Fitting a nanobody to an annelid PWWP domain

An exposed strand, aromatic rings and charges of both signs ask different things of a binder: well-aligned hydrogen bonds, nonpolar cover and suitably placed polar groups. This site, on a PWWP domain-containing protein from Annelida, combined all three.

Target sequence: MIQTDYQPGDLIFAKVKGHPHWPARINKLPEGALIPKGKYPIFFYGTHETYFLTPKDIFPYHLFKDQYAKPHNRKFFNEGLKEIIENPNVLMLGIVSIFMI

Starting nanobody: QVQLVESGGGLVQAGGSLRLSCTASGRTFSLYSMAWFRQAPGKERDRVSAINGTGSRTWYHDSVKGRFTISRDNAKNTVYLQMNSLKPEDTAVYYCAALEGGPLLLTGNPDYWGQGTQVTVSS

Every structure and every shift in binding described here was computed by a predictive model, and none was measured. Residues were numbered sequentially along each chain, without an antibody scheme.

Round 1 tried Thr58→Phe + Gly102→Thr + Pro103→Met in the nanobody's CDR2 and CDR3 loops. The start had no reliable placement on the target, so its contacts were unknown. The variant was less likely to bind, by the model. It could not be placed either, leaving the decline unexplained, and the start remained the working design.

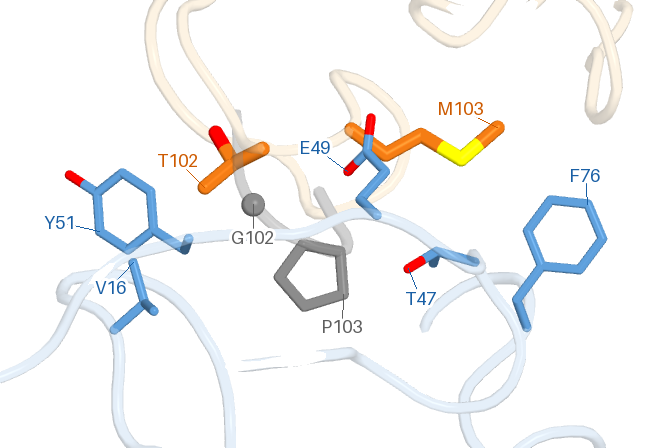
Pro103→Met and Gly102→Thr near target Val16, Glu49 and Tyr51, with the old binder overlaid on the new pose, old side chains gray, new ones orange and target residues blue. Dashes in these pictures mark polar contacts in a single prediction; the text follows the consensus of the predictions, so the two can differ.

Round 2 made Leu104→Arg in CDR3, where the leucine had no assignable partners. The change was expected to help greatly and entered the working design. A defined pose emerged, with Arg104 resting against target His19 and hydrogen-bonding through its backbone to target Glu49. A long, charged side chain may have suited this polar neighborhood better than leucine.

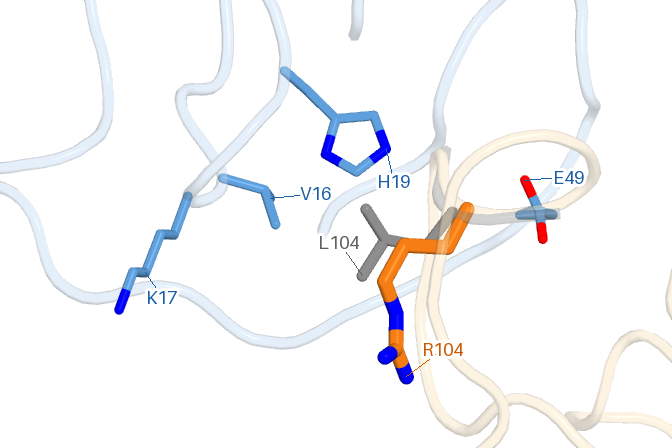
Leu104→Arg beside target Val16, Lys17, His19 and Glu49.

Round 3 combined Asn52→Thr + Glu100→Trp + Pro103→Lys. Asn52 had hydrogen-bonded to the backbone of target Thr47, Glu100 had grazed target Tyr51, and Pro103 had nestled among target Val16, His19, Trp22 and Phe44. Binding became far less likely, by the model, and the pose became uncertain. Lysine may have fitted the aromatic pocket poorly, but no change was isolated.

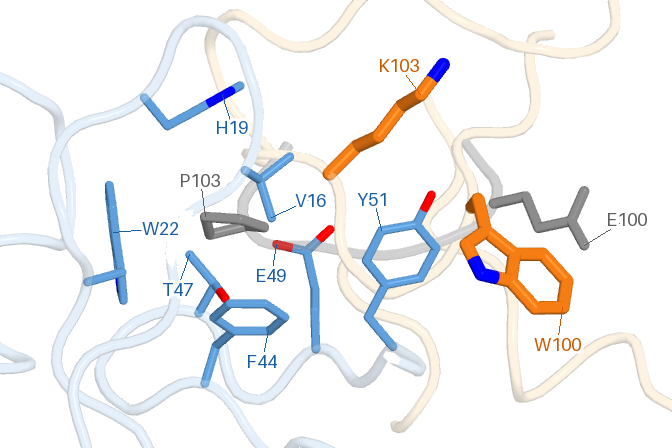
Pro103→Lys and Glu100→Trp overlaid on the earlier pose, near target His19, Trp22, Phe44 and Tyr51.

Round 4 tested Leu99→Ile, at a CDR3 position without consistent target contact. This was expected to help and was carried forward. Ile99 found no lasting partner either, while Arg104 lost its packing with target His19 and binder Thr107 its hydrogen bond to target Arg74. The contacts did not explain the gain.

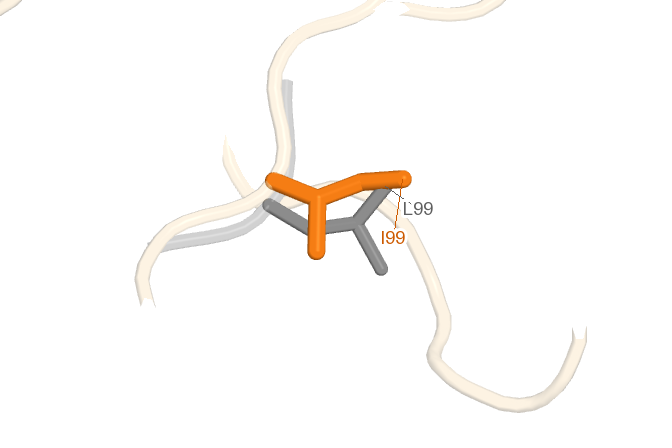
Leu99→Ile, with no target residue near enough to draw.

Round 5 made Ser56→His in CDR2, where serine had hydrogen-bonded to target His48. The model rated the variant less likely to bind. His56 kept that bond and lay against target His48 and Leu91, but binder Pro103 lost its backbone hydrogen bond to target His19. The added bulk perhaps shifted how CDR3 sat.

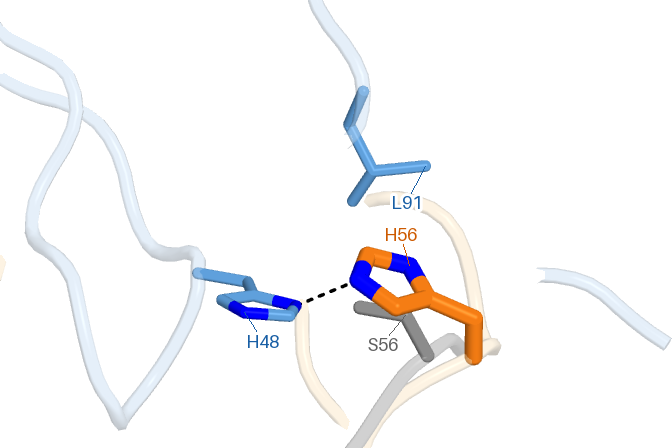
Ser56→His beside target His48 and Leu91.

Round 6 introduced Gly102→Thr at a glycine whose backbone had hydrogen-bonded to that of Thr50, in a target strand. It was expected to hurt badly. No dependable pose remained, suggesting that this close approach left little room for a side chain.

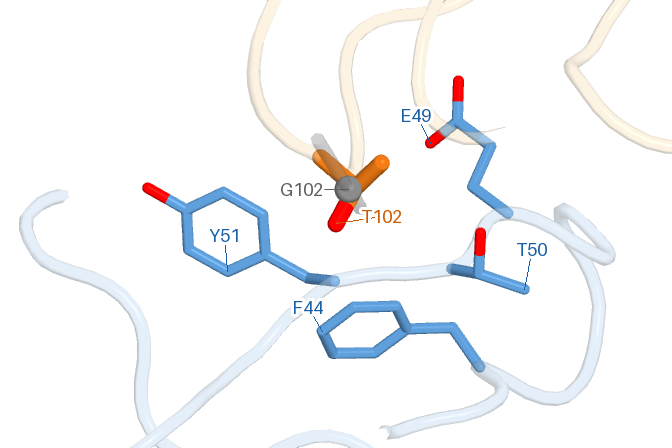
Gly102→Thr near target Phe44, Glu49, Thr50 and Tyr51.

Round 7 tried Arg57→Gln in CDR2. On the target, the arginine had hydrogen-bonded to His48 and the Gly46 backbone, lain against Thr47, His48 and Phe76, and formed a salt bridge with Glu83. By the model, the variant was far less likely to bind. Its placement was unresolved, and the shorter, neutral glutamine probably could not sustain that network.

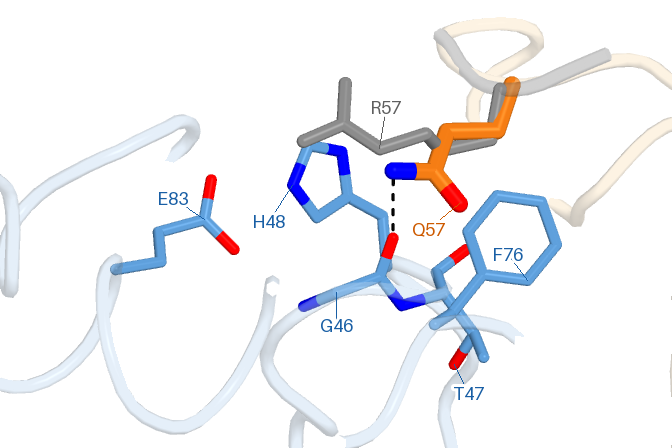
Arg57→Gln among target Gly46, Thr47, His48, Phe76 and Glu83.

Round 8 revisited the backbone partner of target Thr50 with Gly102→Ile. This was expected to hurt severely, and the model settled on no pose. Since polar and nonpolar replacements fared alike, branched bulk or the loss of glycine's backbone freedom seemed the likelier cause.

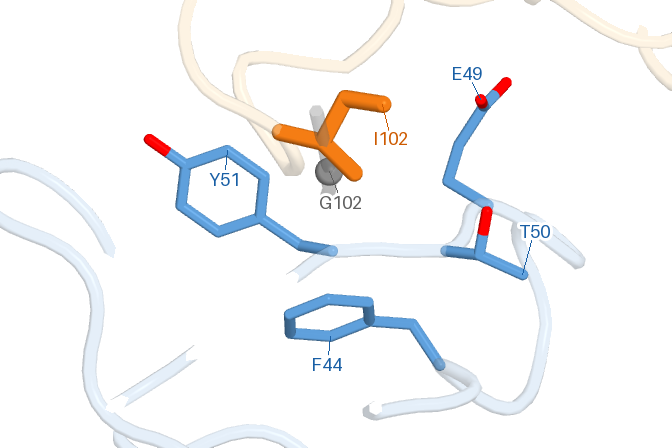
Gly102→Ile near target Phe44, Glu49, Thr50 and Tyr51.

Round 9 combined Tyr32→Leu + Leu106→Glu + Asn109→Asp. Tyr32 in CDR1 and Asn109 in CDR3 had lacked regular partners, while Leu106 had leaned on target Lys75 and Phe76. The set was expected to help, and all three changes joined the working design. Glu106 lay against target Arg74 and Phe76 and hydrogen-bonded to the Lys75 backbone. Binder Trp59 and Leu105 gained packing with target Phe76 and Glu49, respectively, while binder Thr107 lost a hydrogen bond to target His19. Glutamate plausibly suited this basic patch, although the credit could not be divided.

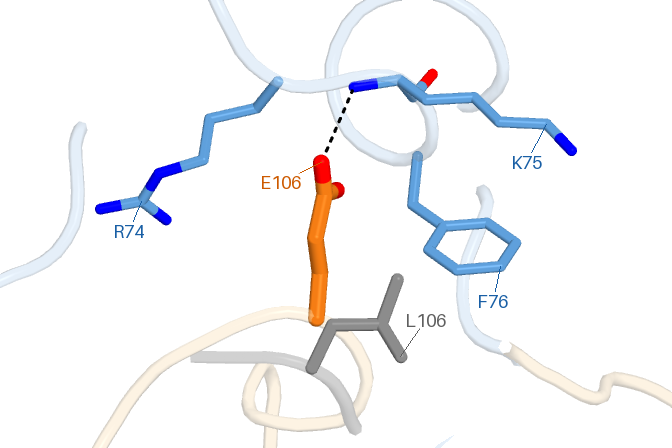
Leu106→Glu beside target Arg74, Lys75 and Phe76.

Round 10 made Arg57→Ser, at the arginine that still engaged target Gly46, Thr47, His48 and Glu83. The model judged binding much less likely and gave no trustworthy placement. Serine presumably lacked both the reach and the charge to span those partners.

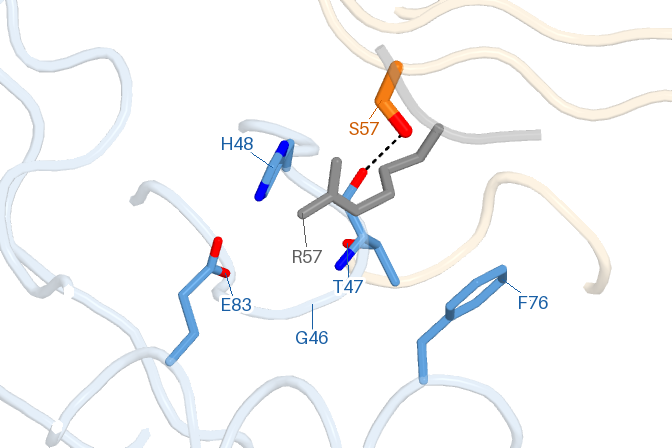
Arg57→Ser near target Gly46, His48 and Glu83.

Round 11 tested Leu105→Phe in CDR3. Leucine had fitted against target Thr47, Glu49 and Phe76, its backbone hydrogen-bonded to Glu49. The change was expected to hurt greatly. The pose lost definition, perhaps because a rigid ring was too large for the space.

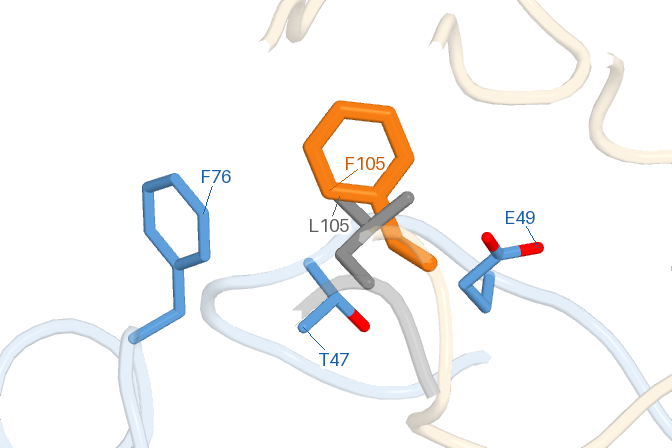
Leu105→Phe among target Thr47, Glu49 and Phe76.

Round 12 brought Trp59→Leu + Gly101→Tyr + Pro103→Gln. Trp59 had touched target Phe76, Gly101 had brushed target Thr50 and Tyr51, and Pro103 had occupied the aromatic pocket, its backbone bonded to target His19. Together they made binding far less likely, by the model. No clear pose survived; lost nonpolar packing or crowding beside the strand could each have contributed.

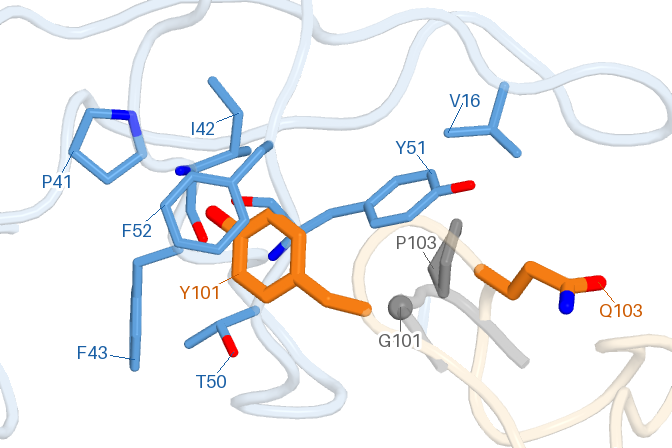
Gly101→Tyr and Pro103→Gln overlaid on the earlier pose, near target Val16, Thr50 and Tyr51.

Round 13 tried Arg57→Ser + Glu100→Tyr + Leu105→Val. Arg57 had held its network around target Glu83, Glu100 had skimmed target Tyr51, and Leu105 had met target Thr47, Glu49 and Phe76. The combination was expected to hurt badly and could not be placed reliably. Losing the arginine might have sufficed, given round 10.

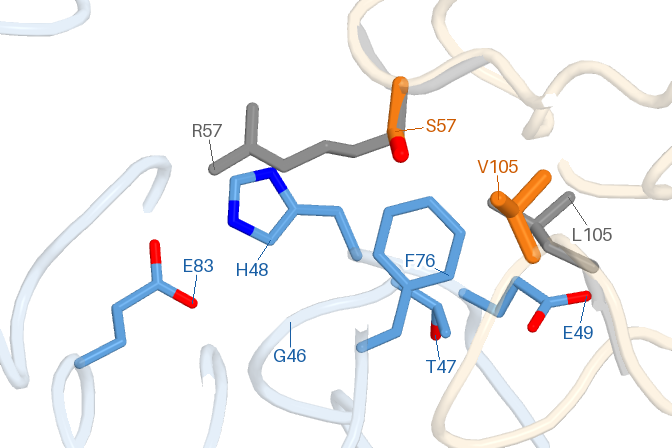
Arg57→Ser and Leu105→Val overlaid on the earlier pose, near target Thr47, Glu49, Phe76 and Glu83.

Round 14 combined Gly102→Thr + Leu105→Phe + Glu106→Leu. The first two positions had bonded to the target strand, and Glu106 to the basic patch. By the model, this variant was much less likely to bind. Its pose was indeterminate, probably reflecting the two changes already unfavorable alone, so the effect of restoring Leu106 stayed unknown.

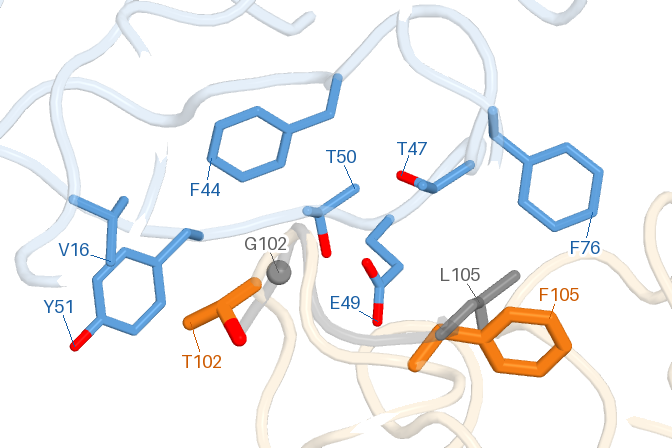
Leu105→Phe and Gly102→Thr near target Thr47, Glu49, Thr50 and Phe76.

Round 15 made Asn52→Tyr + Arg57→Lys + Gly108→Tyr. Asn52 and Arg57 had bonded to the target backbone at Thr47 and Gly46, Arg57 also reaching His48 and Glu83, while Gly108 had just met target His19. The trio was expected to hurt greatly and left no convincing pose. Lysine kept the charge but perhaps not arginine's hydrogen bonds, and either tyrosine might also have crowded the interface.

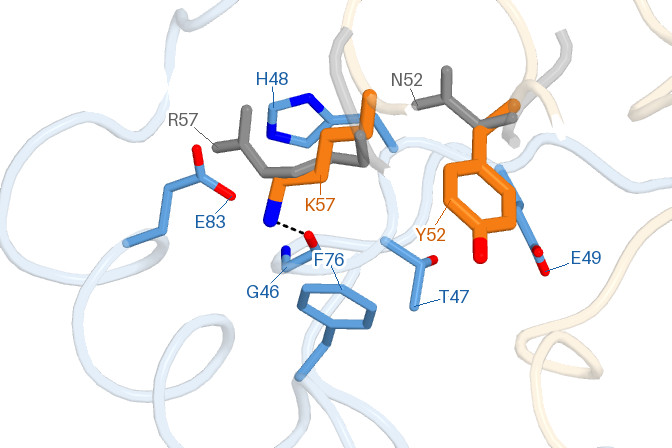
Arg57→Lys and Asn52→Tyr near target Gly46, Thr47, His48 and Glu83.

Round 16 tested Glu100→Met, where glutamate had only grazed target Tyr51. Binding was less likely, by the model. Met100 lightly touched target Thr50 and Tyr51. Binder Trp59 and Glu106 gained packing with target Lys75, and binder Thr107 a backbone hydrogen bond to target His19, but Leu105 lost its backbone bond to target Glu49. That loss at the strand may have outweighed the additions.

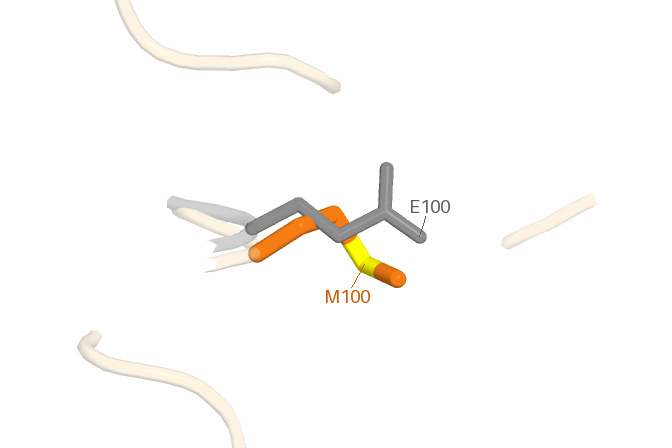
Glu100→Met, with no target residue close enough to show.

Round 17 introduced Arg104→Thr, at a residue whose remaining contact was its backbone hydrogen bond to target Glu49. The change was expected to hurt severely, and the pose became unreliable. A backbone bond did not explain why arginine surpassed both threonine and leucine; its charge or its influence on loop shape may have mattered.

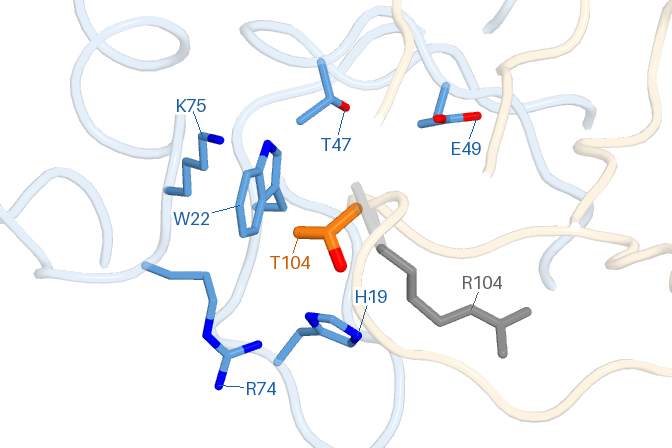
Arg104→Thr near target His19, Trp22, Glu49 and Arg74.

Round 18 made Ser33→Tyr in CDR1, where serine had sat against target Glu49 and hydrogen-bonded to it. The model found the variant far less likely to bind and could not position it securely. Tyrosine's ring probably carried the hydroxyl too far for so close a contact.

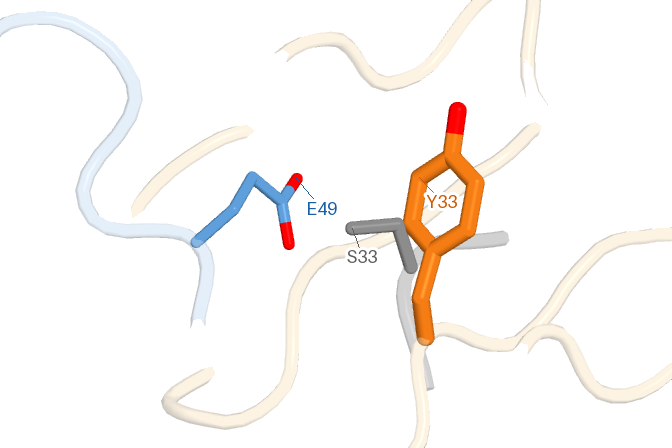
Ser33→Tyr beside target Glu49.

The best design was the working design from round 9, carrying Tyr32→Leu + Leu99→Ile + Leu104→Arg + Leu106→Glu + Asn109→Asp. It had a confidently predicted interface and was far more likely to bind than the start, by the model.

Final nanobody: QVQLVESGGGLVQAGGSLRLSCTASGRTFSLLSMAWFRQAPGKERDRVSAINGTGSRTWYHDSVKGRFTISRDNAKNTVYLQMNSLKPEDTAVYYCAAIEGGPRLETGDPDYWGQGTQVTVSS

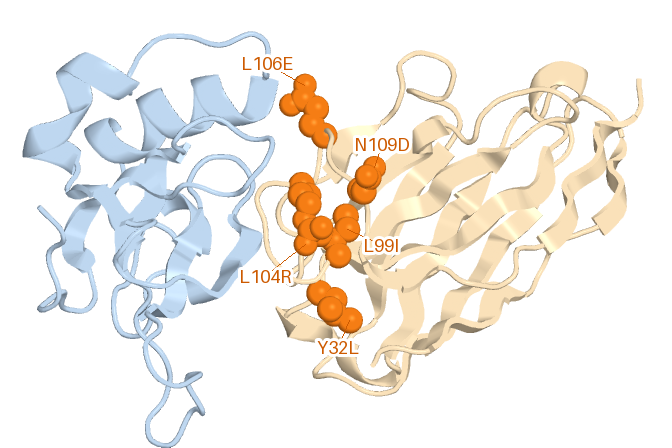
The whole final complex, with the target pale blue, the binder pale orange and side chains that differ from the start as orange spheres.

The predictions favored a CDR3 whose backbone bonded to target Glu49 and Thr50, with glycine at 102, proline at 103 in the aromatic pocket, arginine at 104 and leucine at 105. Around it they favored a small Ser33 against target Glu49 and a long, cationic Arg57 linking target Gly46, His48 and Glu83. Binder Asn52 at target Thr47, Trp59 on target Phe76, and Glu106 and Thr107 by the basic patch completed the interface, though these, like Pro103, were never changed alone. Ile99 and Glu100 were preferred despite little or no contact. The predictions argued against branched side chains at 102, aromatic bulk at 33 or 105, shortening either arginine, and gaining peripheral contacts at the cost of CDR3's existing backbone hydrogen bonds at 103 and 105.